# Redesigning a minibinder, step by step

The target is a methylated-DNA-[protein]-cysteine S-methyltransferase DNA binding domain-containing protein from Corynebacterium.

Target sequence: MEGVPPRSEKAKANVERVQALVQSIPPGNVTTYGEIGKATGVGARYVGWVMRVHGADLPWWRVLRADGSPHDPERVWPRWEDEGIGRLASGKADMRAHGLDARDLRALVGRKED

Starting binder: MEERARELYERYKEEFMPGDGDPEEEYRIFEHILRNSELAERLLEKALEFAAAKEAGDYDAAEDALAEILNIFDEAEEELEAEQ

The two are predicted to dock like this:
């Protein structure tokens, strides 16, 4: 067992939780690596890695740095325009209008609480 | 063993620091890791795996090790905030 470097079931589950949460972000909203991390129980650095390695099929333009800046503005800005995501003069997202925090994100996946 | 971890950190610190992190803060977290024997042993193990994979050109192995290294830094940062 220890002779096989297992990508453990725990590690796979962490990646899948992050992916599922990112997929749940509605058009017109954005969030940050840190808020996703809080909502999924992993760290912001880990979320960034997931987005870099497994993010091609995810709405990556909705996941931003803490200050609202996109990692690839040329590719991100047209997607924001399509979804009505407001862009500040700095090129960053208007996080006050569009941002979701960890509590918002948990509500998206835990819709059974009343 | 500490010297080995410092050598690997200096060599790869840009890969261990995601995005626009503050190098001084990342170093403080690294020093905290070295003071926690469980974290230090995990970090050294994964840093060695990362270095070996990089030298072998084994992209998948290098990324697996990096993911664990990043988890260790995230854990250490949470510990530091809770303790310090």

All structures and binding effects here are computed predictions, not experimental measurements.

## Step 1: D64Q and D74K

With D64Q and D74K in helix 4, the binder is predicted to underperform the starting sequence. Binder D64 has no steady contact, but D74 forms a salt bridge with target R45 and hydrogen bonds to the target backbone. Lysine probably repels that arginine, and the variant cannot be placed reliably. The start remains the parent sequence.

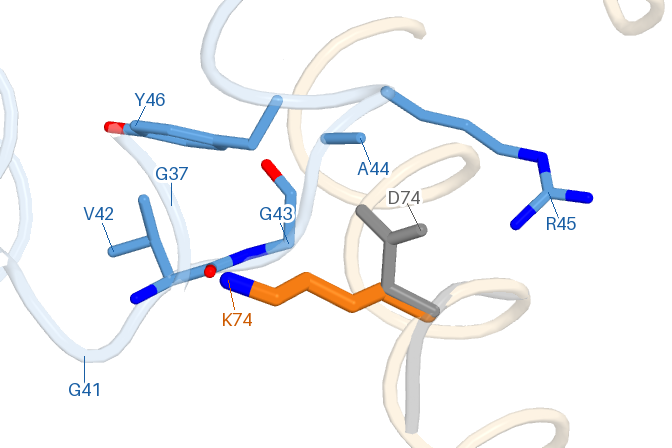
D74K overlaid on the parent pose near target G43, R45 and Y46, with the old side chain gray, the new orange and the target blue. Here and below, any dashes link polar atoms that lie close in one sampled model; the discussion ignores those that don't recur across predictions.

## Step 2: L70Q and D74L

For predicted binding, L70Q with D74L is detrimental. Polar glutamine replaces a helix 4 leucine resting against target R45 and W49, while leucine at 74 cannot supply aspartate's hydrogen bonds. Either could explain why no dependable pose emerges.

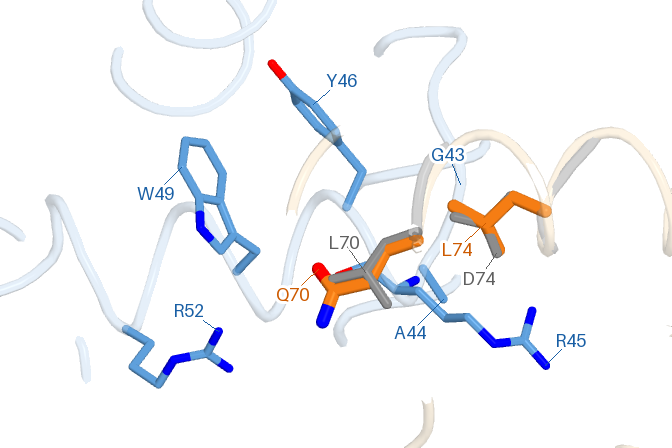
L70Q and D74L overlaid on the parent pose near target R45, Y46 and W49.

## Step 3: E63M and D74M

The prediction for E63M with D74M: unfavorable. Binder E63 has a backbone hydrogen bond with target W49, and the variant's placement is uncertain. Losing D74's polar contacts is again a plausible cause, though never an isolated one.

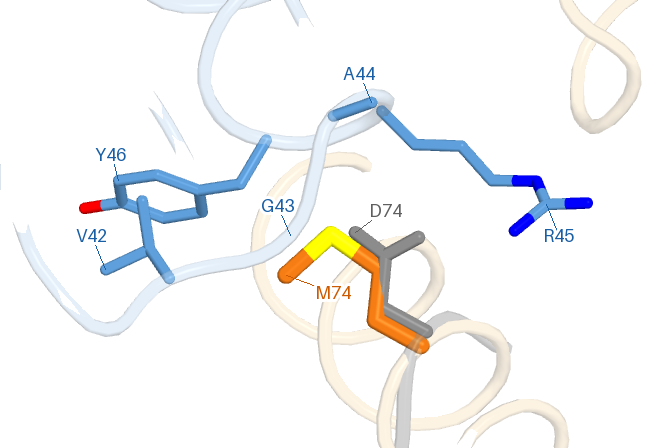
D74M overlaid on the parent pose near target G43, R45 and Y46.

## Step 4: A67V and D74L

With A67V and D74L in place, the binder is expected to trail the parent sequence. Valine adds bulk where binder A67 meets target W49, and leucine removes the charge facing target R45. No clear binding mode results.

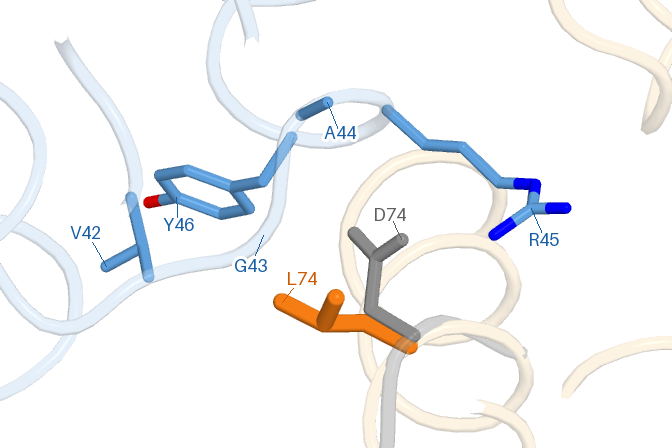
D74L overlaid on the parent pose near target A44, R45 and Y46.

## Step 5: G21F and E63V

As far as predicted binding goes, G21F with E63V is highly beneficial. Loop residue G21 has no steady contact, whereas phenylalanine lies against target R45. In helix 4, valine trades E63's backbone hydrogen bond for nonpolar contact with target A11 and W49.

The pose shifts too. Binder A67 leaves target W49, while loop residues M17, P18 and D20 engage target R52, G48 and Y33, respectively. Extra buried surface probably helps, though neither substitution can claim sole credit. This becomes the parent sequence.

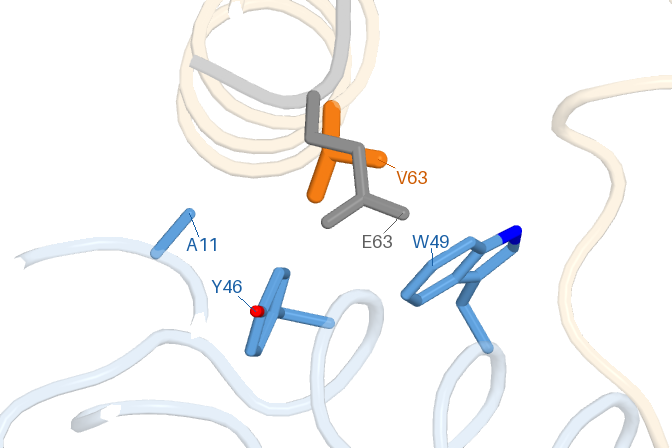
E63V near target A11, Y46 and W49, with the old binder overlaid on the new pose.

## Step 6: M17I and L70E

The computed verdict on M17I with L70E: strongly unfavorable. Loop residue M17 has a backbone hydrogen bond with target R52, and binder L70 sits against target R45 and W49. The variant lacks a reliable pose, perhaps because burying glutamate beside tryptophan is costly.

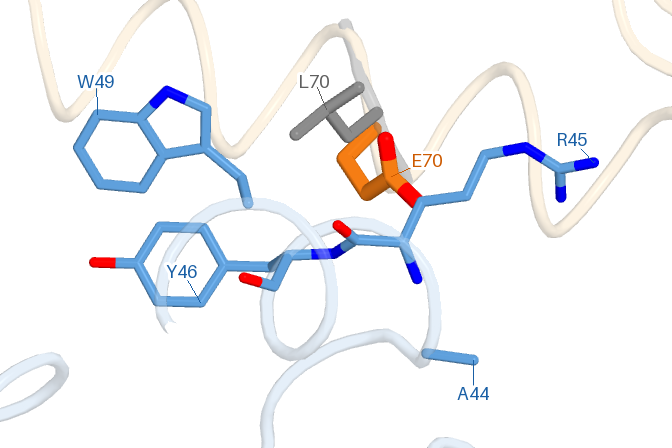
L70E overlaid on the parent pose near target R45, Y46 and W49.

## Step 7: D20Q and E26T

Carrying D20Q and E26T, the binder is predicted to underperform the parent sequence. In the loop, glutamine gives up D20's salt bridge to target R65 and hydrogen bond to target Y33, making a backbone hydrogen bond with R65. In helix 2, threonine only grazes target R45, formerly E26's salt-bridge partner. New contacts elsewhere apparently cannot offset the lost charge pairing.

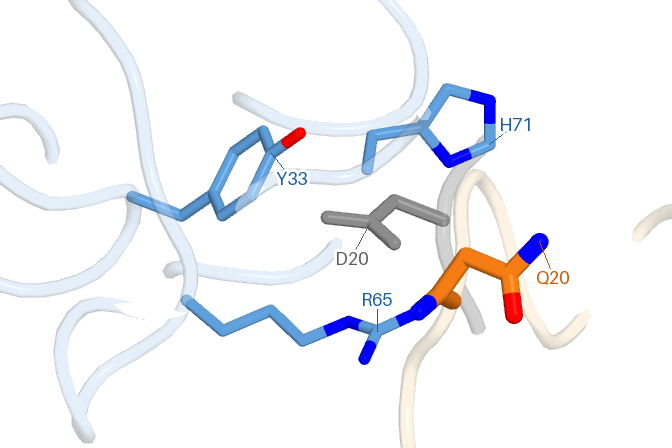
D20Q beside target Y33, R65 and H71.

## Step 8: E26Q and D60E

For modelled binding, E26Q with D60E is very detrimental. Glutamine reduces the salt bridge with target R45 to a hydrogen bond, while position 60 in helix 4 trades contact with target S8 for a salt bridge to target K12. Loop hydrogen bonds to target Y33 and R52 disappear, and binder K46 nears the like-charged target R7, possibly adding to the cost.

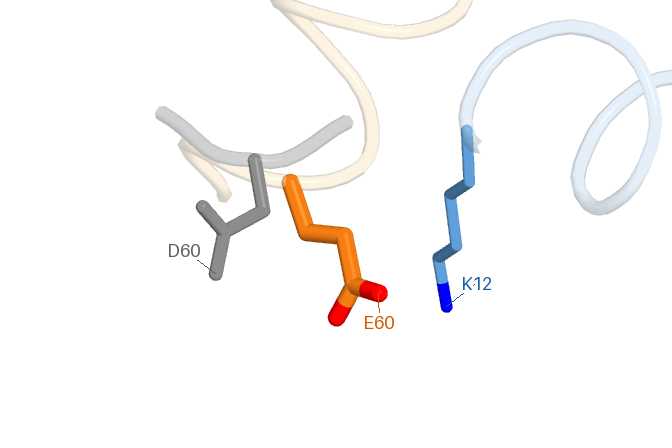
D60E near target K12, with the old binder overlaid on the new pose.

## Step 9: F16Y and V63R

The prediction for F16Y with V63R: strongly unfavorable. In helix 1, tyrosine gains only a glancing contact with target R52. Arginine at 63 still meets target W49 but loses target A11, suggesting that compact, nonpolar valine fits better.

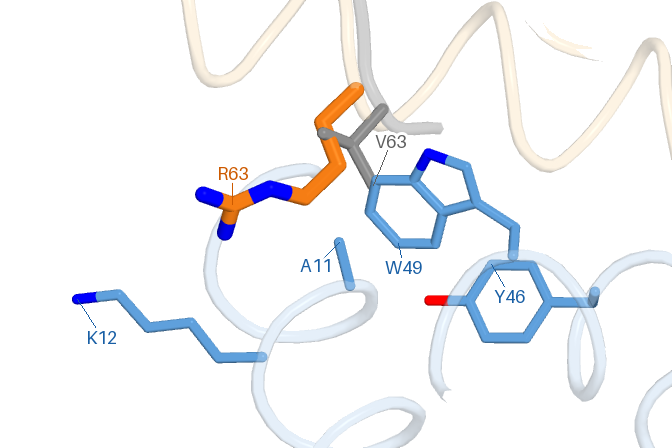
V63R among target A11, K12, Y46 and W49.

## Step 10: M17D and D74N

With M17D and D74N in place, the binder is predicted to outbind the parent sequence. Aspartate at 17 keeps the backbone hydrogen bond with target R52 and adds a salt bridge. Nearby, binder E14 gains a backbone hydrogen bond with target R52, as do E15 and P18 with target W49.

Asparagine at 74 loses the salt bridge and the bonds to the target backbone, yet still hydrogen bonds to target R45. The gains around the loop plausibly outweigh that loss. Both substitutions carry forward.

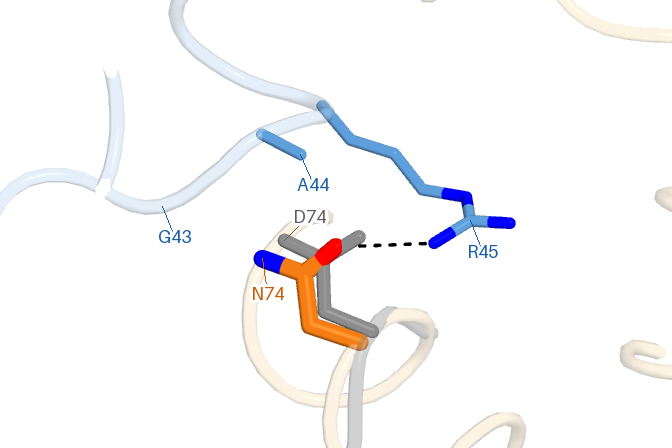
D74N beside target G43, A44 and R45.

## Step 11: F21W and L66F

As far as predicted binding goes, F21W with L66F is severely detrimental. Binder F21 nestles among target Y33, A44 and R45, while L66 in helix 4 meets target Y46 and W49. Both replacements are larger, so crowding may explain the uncertain pose.

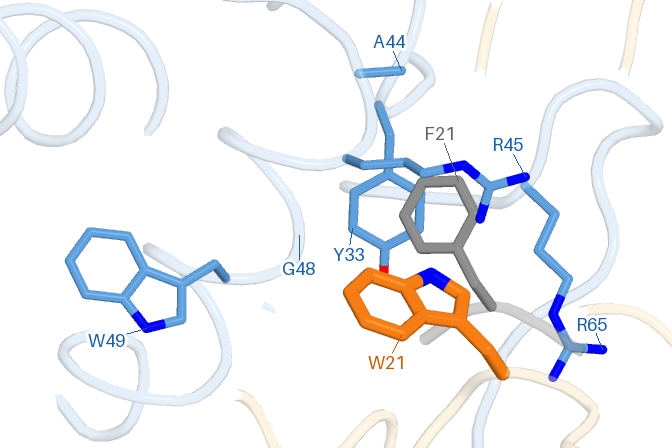
F21W among target Y33, A44, R45 and W49.

## Step 12: E26N and I29M

The outlook for E26N with I29M: much weaker predicted binding. In helix 2, E26 pairs with target R45, which binder I29 only brushes. No trustworthy pose emerges, possibly because shorter, neutral asparagine cannot preserve the salt bridge.

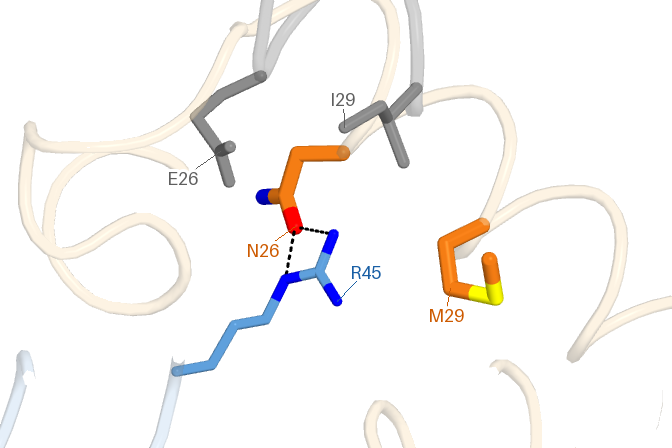
E26N and I29M beside target R45.

## Step 13: F21M and E68F

With F21M and E68F, the binder is expected to fall far behind the parent sequence. Methionine removes the ring lying against target Y33 and R45, and phenylalanine replaces a helix 4 glutamate that skims target K10. The lost ring may matter, but the variant's placement is unresolved.

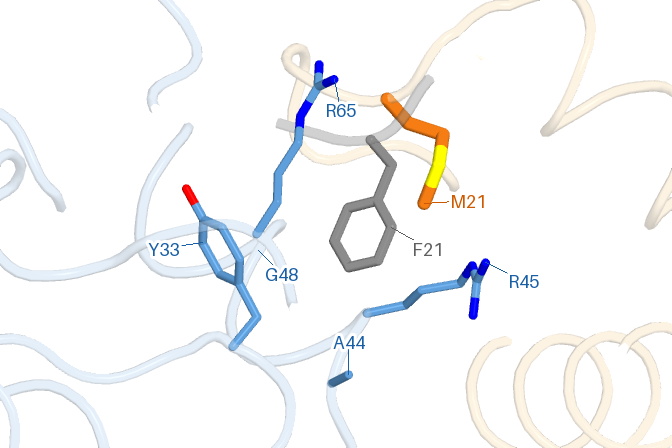
F21M overlaid on the parent pose near target Y33, A44 and R45.

## Step 14: E14Q and D17N

For computed binding, E14Q with D17N is highly detrimental. Both original residues have backbone hydrogen bonds with target R52, and D17 adds a salt bridge. The amides preserve shape yet yield no reliable pose, suggesting that negative charge matters here.

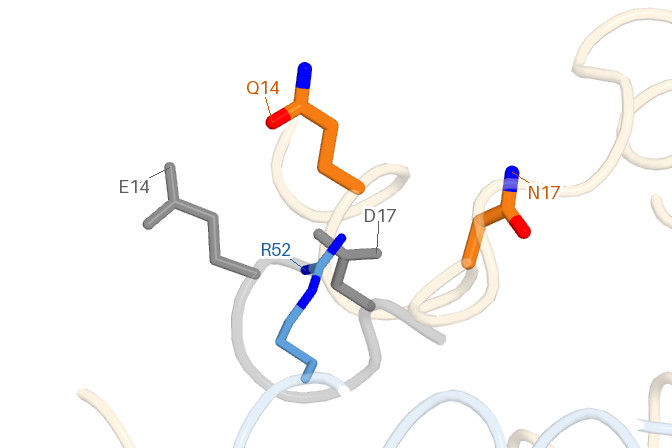
E14Q and D17N beside target R52.

## Step 15: A67K and L70A

The prediction for A67K with L70A: strongly unfavorable. Binder A67 touches target Y46, and L70 spans target R45, Y46 and W49. Adding a long, charged side chain while trimming leucine probably spoils this nonpolar patch, and no convincing pose remains.

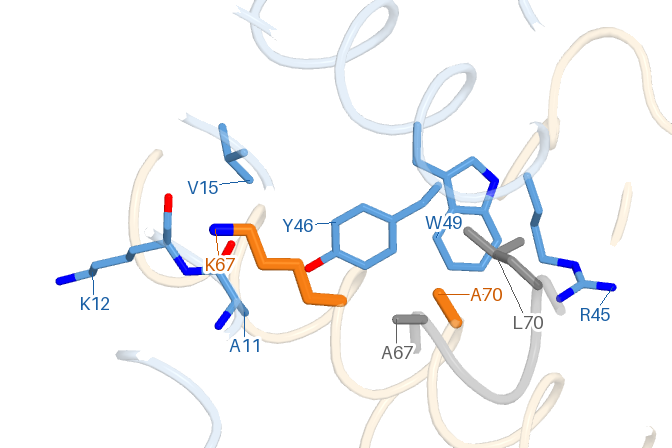
A67K and L70A near target A11, R45, Y46 and W49.

## Step 16: G19E and D60L

With G19E and D60L in place, predicted binding drops far below the parent's. Loop residue G19 grazes target G48 and R52, while binder D60 hydrogen bonds to the backbone of target S8. Glutamate may strain the loop, and leucine's side chain cannot make that bond, but the uncertain pose leaves the cause open.

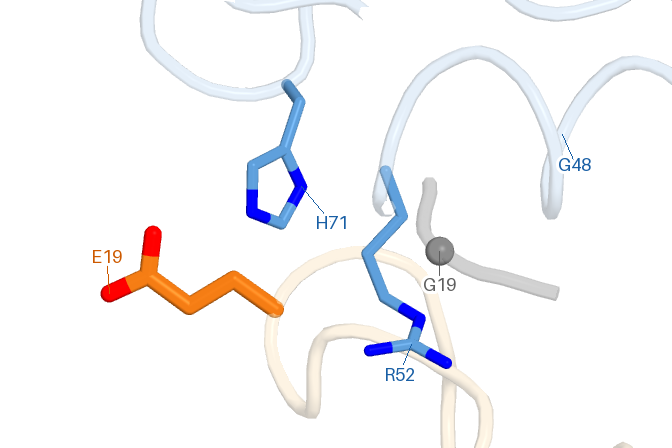
G19E overlaid on the parent pose near target G48, R52 and H71.

## Step 17: E26F and E77W

For predicted binding, E26F with E77W is very detrimental. These glutamates reach from helices 2 and 4 to form salt bridges with target R45. Bulky, neutral rings likely dismantle that arrangement, and the variant has no well-defined pose.

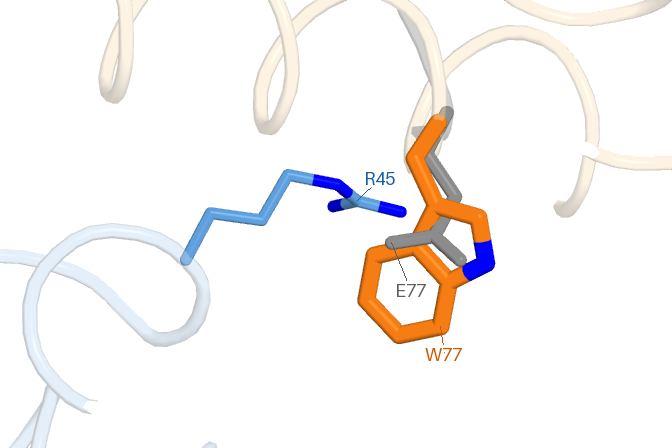
E77W overlaid on the parent pose near target R45.

## Step 18: E14D and N74D

The computed verdict on E14D with N74D: favorable. Restored D74 regains its salt bridge with target R45 and hydrogen bonds to the backbone of target A44 and R45. In helix 1, the shorter D14 loses the backbone hydrogen bond with target R52. Binder P18 and D20 also lose hydrogen bonds, and L70 leaves target Y46. The recovery at 74 probably dominates, and this becomes the parent sequence.

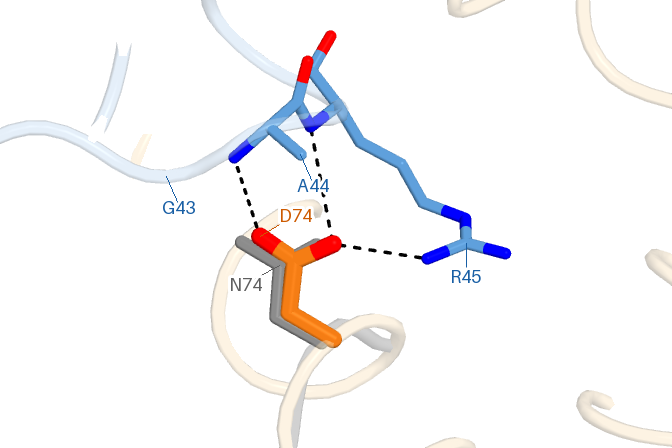
N74D beside target G43, A44 and R45.

## Step 19: P18M and F73Y

With P18M and F73Y, the binder is predicted to underperform the parent sequence by a wide margin. Methionine extends the loop's contact from target R45 to G48 and W49, while tyrosine in helix 4 still meets R45. However, binder F21 leaves target Y33, and D74 loses its bond to the target R45 backbone. Proline's rigidity may help position the loop.

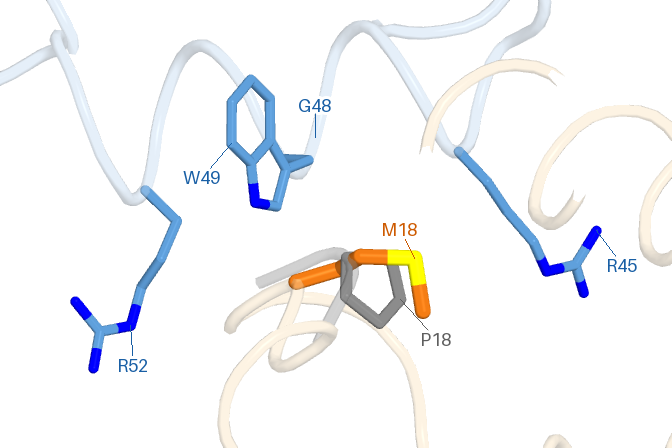
P18M near target R45, G48, W49 and R52.

## What this target wants from a binder

The best design comes from step 18. It carries E14D, M17D, G21F and E63V, and is predicted to bind far better than the start.

Final binder: MEERARELYERYKDEFDPGDFDPEEEYRIFEHILRNSELAERLLEKALEFAAAKEAGDYDAAVDALAEILNIFDEAEEELEAEQ

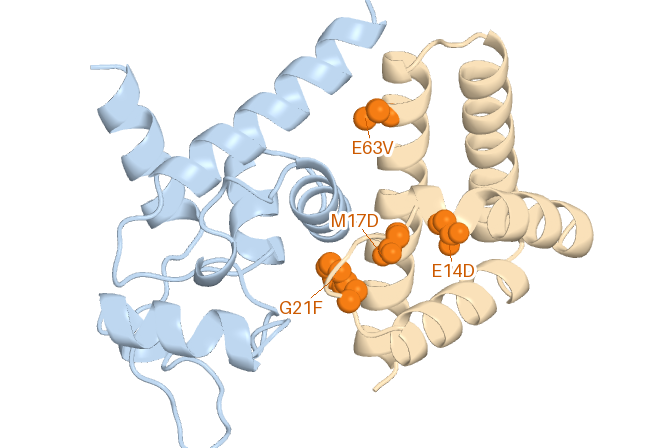
The final complex, with the target pale blue, the binder pale orange and side chains that differ from the start as orange spheres.

The predictions favor acidic side chains facing the target's arginines. Binder E26, D74 and E77 surround target R45, while binder D17 pairs with target R52 and D20 with target R65. Position 74 seems to suit a short hydrogen-bond acceptor, preferably aspartate, although asparagine appears in an improved design.

They also favor nonpolar side chains of the right size: binder F21 against target Y33, A44 and R45, and binder V63, L66, A67 and L70 across the target's Y46 and W49 patch.

Designs fare worse in the predictions when they neutralize the acids at 17, 20 or 26, put charge into that patch, enlarge F21 and L66, or replace P18 or G19. Because the substitutions come in pairs, each single-position preference remains an inference.